Side-chain replacements in a minibinder against an AMP-binding enzyme C-terminal domain-containing protein

The target is an AMP-binding enzyme C-terminal domain-containing protein from Pentapetalae.

Target sequence: MGLDLPLEEEEQDRSKARQGVKTDVVNPETGESVKRDGVSLGEVVLRGGCVTVGYFKDKESTRRCISDNGWFYTGDIAVMHVDGYVEIKDRSKDVIISGGENICSAEVESVLYSNTAVNEAAVVARPDKFWGETPCAFVSLKRDQGLTEKPTEKEIIEYCRARLPRYMVPRKVVFSEELPKTSTGKIQKYLLREIAKSMS

Starting binder sequence: GREDLYYILLALERVFGLSEKQLRKIAKLLESGEISFKELIELVHKYAPEFSERTIRPTLRIIFTIHGGSFKKIKKDMAEDSNQ

All structures and binding effects described here are predicted by computation, not measured in a laboratory.

Would the Arg54Gln/Ile62Phe variant hurt the binder's grip on the target? Yes, it is predicted to weaken binding greatly, so the starting design remains the parent, the best design so far. In the parent, Arg54 hydrogen-bonds to the target's backbone at Lys181 and Ser183, while Ile62, also on helix 4, nestles against target Phe138, Ser176 and Ile195. The candidate has no reliable bound position. A phenyl ring may be too bulky there, though either replacement could be responsible.

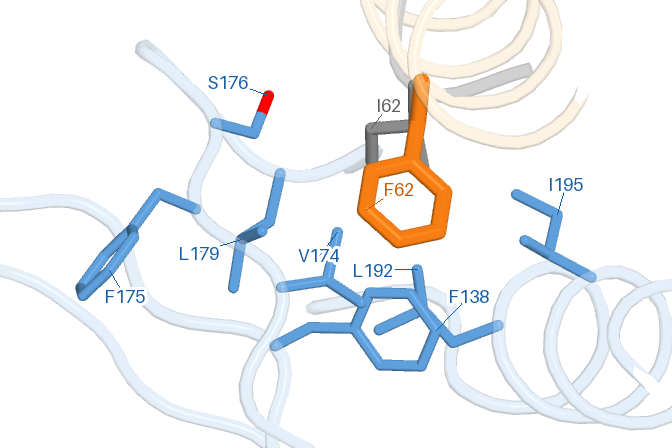
Ile62Phe overlaid on the parent's pose near target Phe138, Ser176 and Ile195, with the old side chain gray, the new one orange and target residues blue. Only one of the repeated predictions is pictured each time, with dashes for its possible hydrogen bonds; only those that persist from model to model count as bonds in the text.

Could Arg61Lys/Ile63Gln cost the binder some of its grip? Yes, the predicted grip loosens. On helix 4, Lys61 moves the salt bridge from target Glu177 to Glu178, and Gln63 still meets target Ile195, probably a poor partner for a polar amide. The binder also loses Arg54's hydrogen bonds and His67's packing against target Ser198, while its Asp81 approaches the like-charged target Glu178.

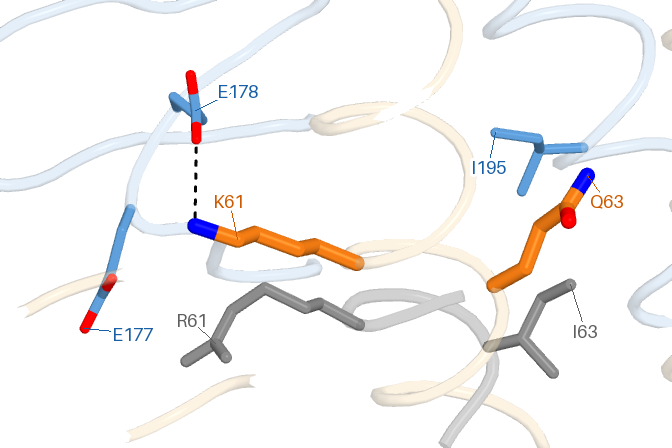
Arg61Lys/Ile63Gln beside target Glu177, Glu178 and Ile195.

Does Arg61Lys/Ile62Glu leave binding intact? No, it severely impairs predicted binding, and the binder cannot be placed with confidence. Lysine retains the positive charge facing target Glu177, so suspicion falls on Glu62, which would bring a carboxylate against the target's nonpolar Phe138 and Ile195.

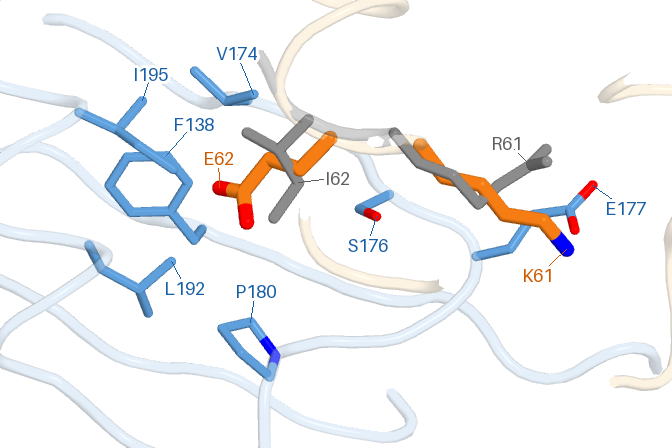
Arg61Lys/Ile62Glu overlaid on the parent's pose near target Phe138, Glu177 and Ile195.

Could Arg14Ile/Ile66Glu weaken the interaction with the target? Yes, it is expected to weaken it sharply, with no dependable complex emerging. The parent's Arg14, on helix 1, has no lasting target contact, whereas Ile66, on helix 4, rests on target Val174 and Met199. The cost of burying a charge against that hydrophobic pair is the likelier cause.

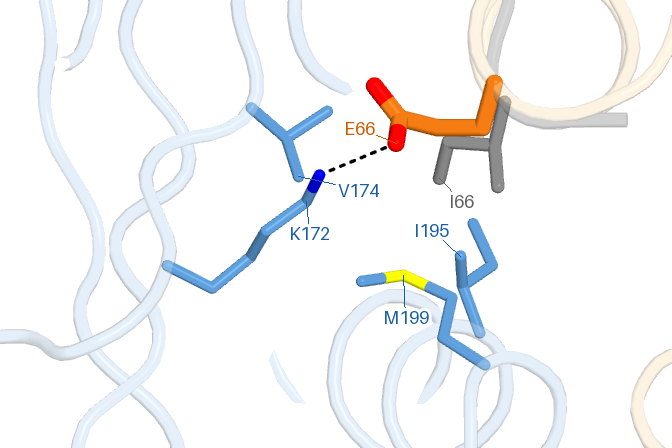
Ile66Glu beside target Lys172, Val174, Ile195 and Met199.

Would Gly17Ile/Arg57Gln hurt the binder's grip? Yes, modelled binding is much weaker. Ile17 gives a binder loop a new contact with target Glu194, but on helix 4 Gln57 gives up arginine's faint touch on target Glu178, and Arg61 loses its salt bridge to target Glu177. Less positive charge near these glutamates, or strain in a loop deprived of glycine, may outweigh the added packing.

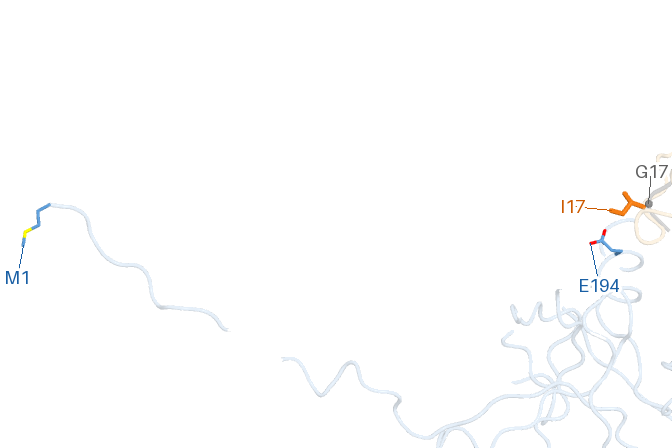
Gly17Ile beside target Met1 and Glu194.

Could Arg54Glu/Ile62Arg cost the binder some of its hold? Yes, the computed hold loosens drastically, leaving its placement uncertain. Arg62 would push a long, charged side chain into the patch around target Phe138 and Ile195 that isoleucine covers. Reversing the charge at binder position 54 may add to the damage.

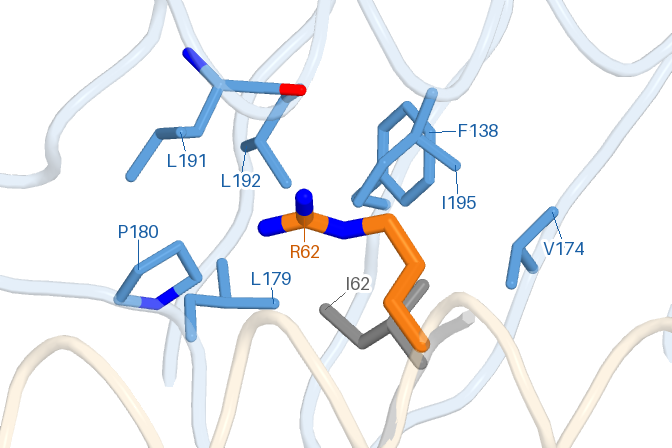
Ile62Arg overlaid on the parent's pose near target Phe138, Leu192 and Ile195.

Does Arg54Thr/Thr55His leave binding intact? No, predicted binding suffers badly, and no convincing bound arrangement remains. In the parent, these helix 4 neighbors form a polar anchor, with Arg54 bonding to the target's backbone and Thr55 hydrogen-bonding to and leaning on target Gln188. A histidine ring may not fit where the small hydroxyl does, but its effect cannot be separated from that of Thr54.

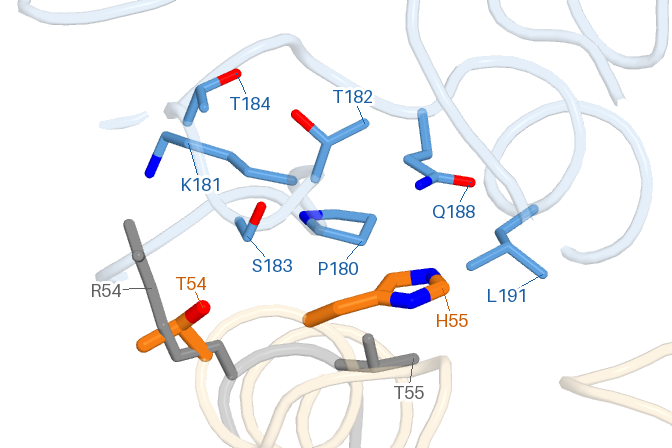
Arg54Thr/Thr55His beside target Lys181, Ser183 and Gln188.

Could Pro58Thr/Gly69Lys weaken the interaction? Unlikely; it is predicted to strengthen it greatly, and this candidate becomes the parent. Thr58, on helix 4, keeps proline's contacts with target Glu178 and Pro180, though not Leu179. Binder loop position 69 has no stable target partner before or after.

The new contacts come from helix 1, where Leu10 meets target Ser198 and Arg14 forms a salt bridge with target Glu194, despite nearing target Lys197. Arg54's bonds to the target's backbone and His67's packing on Ser198 disappear, so they seem dispensable. Removing proline restores a backbone amide hydrogen and may let helix 4 settle differently, but neither replacement is tested alone.

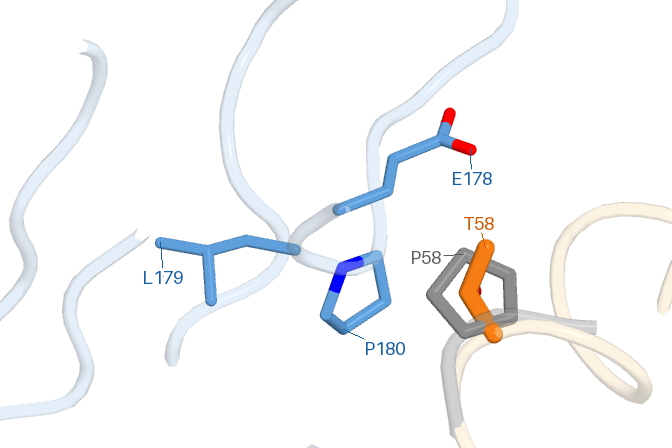
Pro58Thr beside target Glu178, Leu179 and Pro180.

Would Thr55Lys/Ser82Thr hurt the new parent's grip? Yes, it would greatly weaken predicted binding, leaving no trustworthy pose. The binder's Thr55 hydrogen-bonds to target Gln188, while its loop residue Ser82 only grazes target Glu177. Lys55 is the more drastic change, and may break that bond while adding positive charge near target Lys181.

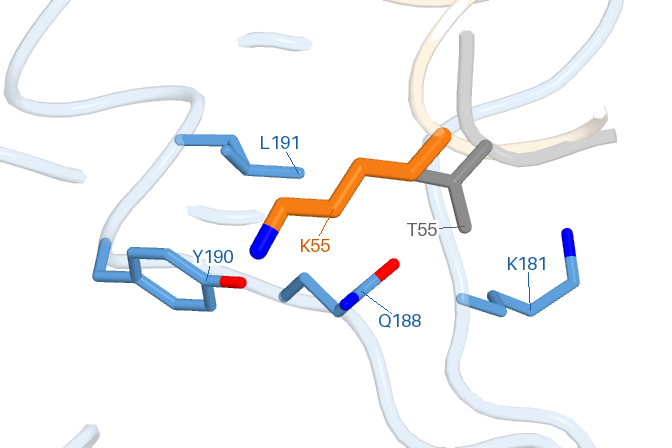
Thr55Lys overlaid on the parent's pose near target Lys181, Gln188 and Leu191.

Could Val15Leu/Thr59Phe cost the binder some of its grip? Yes, the modelled grip slackens severely, and the binder finds no definite seat. The parent's Val15, on helix 1, lies against target Glu194, and Thr59, on helix 4, brushes target Pro180, Leu191 and Ile195. Both replacements add bulk, so crowding is plausible even though the surface facing position 59 is hydrophobic.

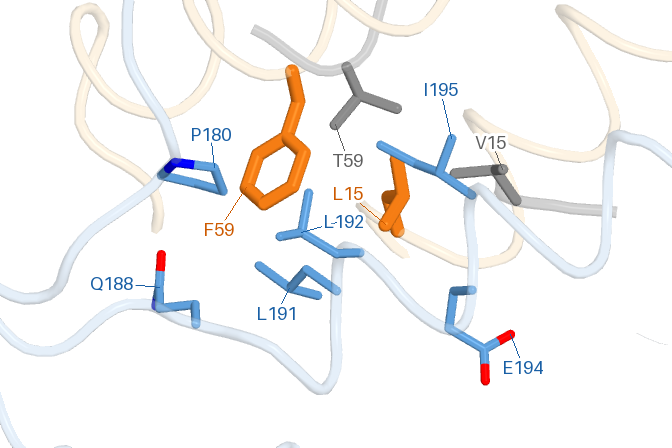
Val15Leu/Thr59Phe beside target Pro180, Leu191, Glu194 and Ile195.

Does Thr59Glu/Ile62Met leave binding intact? No, it is computed to impair binding heavily, with no reliable complex. The binder's Glu59 would face nonpolar target residues that cannot offset its charge. Met62 stays hydrophobic but may lack isoleucine's branched fit against target Phe138 and Ile195.

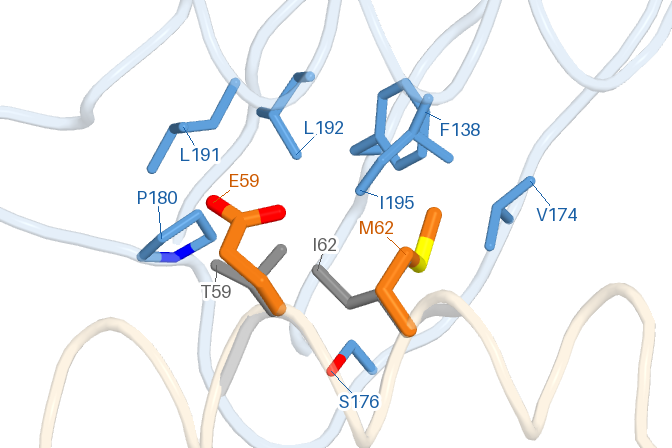
Thr59Glu/Ile62Met overlaid on the parent's pose near target Phe138, Pro180, Leu191 and Ile195.

Could Leu10Ala/Ile62Ala weaken the interaction? Yes, a large loss is predicted, and the bound position becomes unclear. Alanine is probably too short to reproduce either Leu10's contact with target Ser198 or Ile62's with target Phe138, Ser176 and Ile195, so two binder helices may lose packing at once.

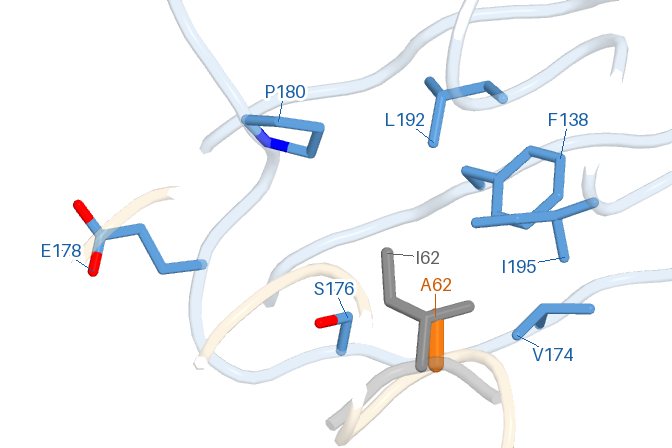
Ile62Ala beside target Phe138, Ser176 and Ile195.

Would Phe51Tyr/Arg54Phe hurt the binder's grip? Yes, binding is expected to be far weaker, with no credible placement. In this parent, Arg54 makes a salt bridge with target Glu178, though it also sits near target Lys181, and phenylalanine cannot make that bridge. The binder's loop residue Phe51 skims target Tyr190 and Leu191, where an added hydroxyl might also fit poorly.

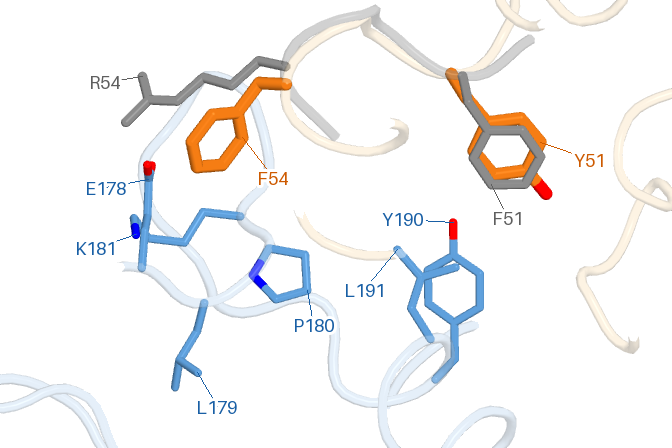
Phe51Tyr/Arg54Phe overlaid on the parent's pose near target Glu178, Lys181, Tyr190 and Leu191.

Could Thr55Asp/His67Ser cost the binder some of its hold? Yes, the predicted hold weakens steeply, and the pose is in doubt. On helix 4, the parent's Thr55 hydrogen-bonds to target Gln188, while His67 bonds to target Ser198 and rests against Met199. Aspartate adds a charge and serine has less reach, so both attachments may be disturbed.

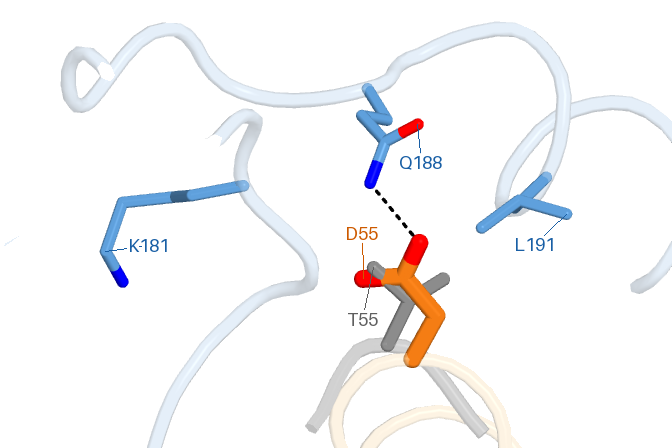
Thr55Asp beside target Lys181, Gln188 and Leu191.

Does Glu13Lys/Glu50Gly leave binding intact? Yes, and it improves predicted binding, making this candidate the parent. Neither binder position, 13 on helix 1 or 50 in a loop, touches the target consistently before or after, so contacts do not explain the gain. A more positive overall charge or a freer loop might contribute.

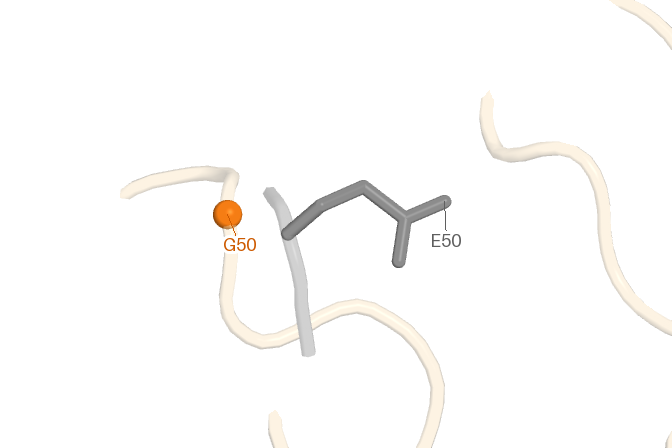
Glu50Gly, with no target residue close enough to be drawn.

Could Arg54Val/Arg61Tyr weaken the interaction? Yes, the prediction is that it does, and the parent stays. The two binder arginines form salt bridges with target Glu178 and Glu177, respectively. Val54 scarcely reaches Glu178, and Tyr61 lies against target Ser176 and Glu177. Neutral packing seems a poor substitute for charge pairing on this acidic loop.

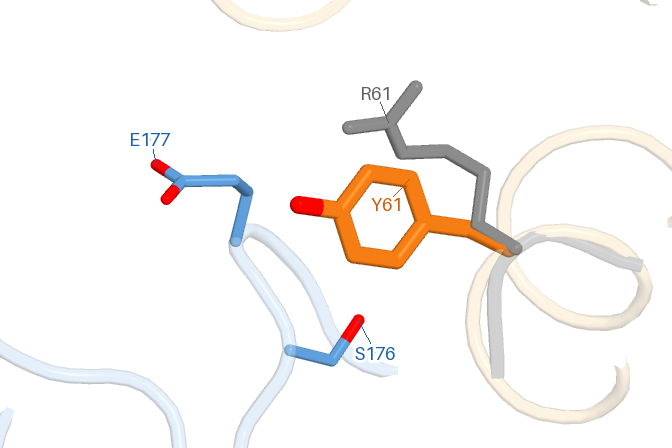
Arg61Tyr beside target Ser176 and Glu177.

Would Thr59Leu/Arg61Lys hurt the binder's grip? No, it is predicted to improve it, and both replacements are carried forward. Where Thr59 leans on target Ile195, Leu59 reaches target Pro180 and Leu191, and the binder's Val15 picks up a contact with Ile195. Lys61 preserves the salt bridge to target Glu177. Leucine plausibly supplies hydrophobic surface without phenylalanine's bulk or glutamate's charge, although its contribution is not isolated.

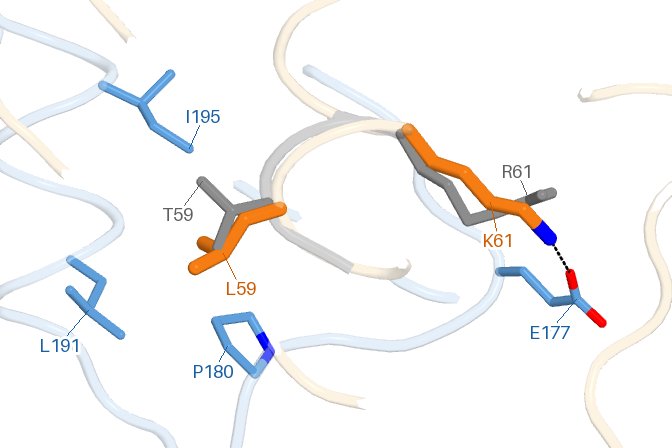
Thr59Leu/Arg61Lys beside target Glu177, Pro180, Leu191 and Ile195.

Could Val15Ala/Leu59Lys cost the binder some of its grip? Yes, the computed grip loosens greatly, with no well-defined complex, so the parent is kept. Ala15 would offer less surface to target Glu194 and Ile195, while Lys59 would set a charge against the target's nonpolar Pro180 and Leu191. Either could account for the loss.

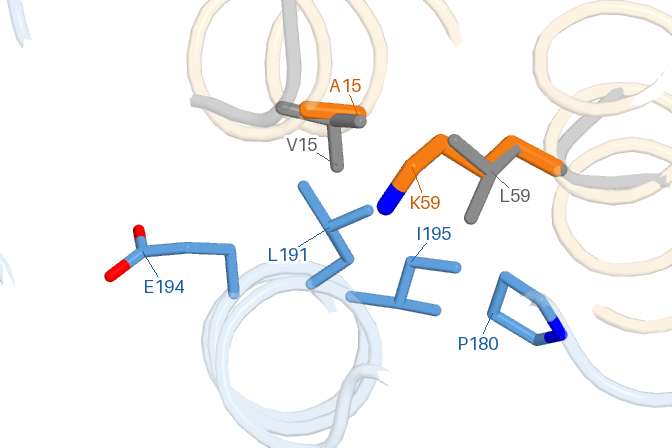
Val15Ala/Leu59Lys overlaid on the parent's pose near target Pro180, Leu191, Glu194 and Ile195.

The best design overall carries Glu13Lys/Glu50Gly/Pro58Thr/Thr59Leu/Arg61Lys/Gly69Lys. It is predicted to bind far better than the starting design, and its interface is modelled with confidence.

Final binder sequence: GREDLYYILLALKRVFGLSEKQLRKIAKLLESGEISFKELIELVHKYAPGFSERTIRTLLKIIFTIHGKSFKKIKKDMAEDSNQ

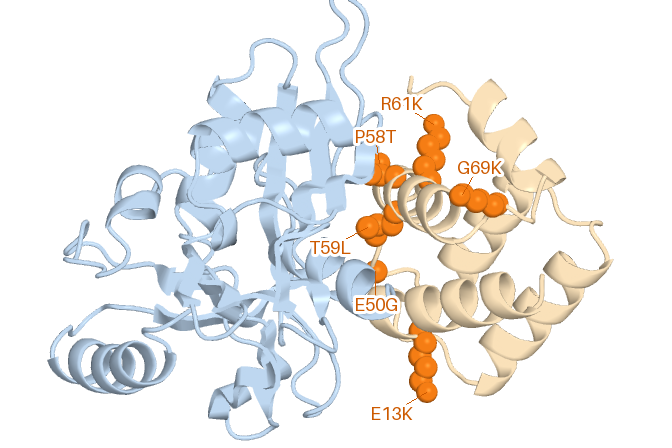
The whole final complex, with the target pale blue, the binder pale orange and side chains that differ from the start as orange spheres.

The predictions favor a binder whose helix 4 presents medium-sized aliphatic side chains to the target's hydrophobic surface: Leu59 against target Pro180 and Leu191, Ile62 against Phe138, Ser176 and Ile195, Ile63 against Ile195, and Ile66 against Val174 and Met199. They also favor threonine over proline at binder position 58, facing target residues 178 to 180, at least in the company of Lys69.

Around this core, they favor positive side chains at binder positions 54 and 61 for target Glu178 and Glu177, and His67 for a hydrogen bond to target Ser198. Helix 1 widens the interface, with Leu10 on target Ser198, Arg14 paired with Glu194, and Val15 on Glu194 and Ile195. The binder's Thr55 also seems worth keeping: it is not among the final design's main contacts, yet every candidate replacing it fares far worse.

The predictions disfavor charges at binder positions 59, 62 and 66, aromatic bulk at 59 or 62, trimming packed side chains to alanine, and removing positive charge opposite the target's acidic loop. Since replacements always come in pairs, these preferences are inferences, best supported at Ile62, where every alternative tried accompanies a large predicted loss of binding.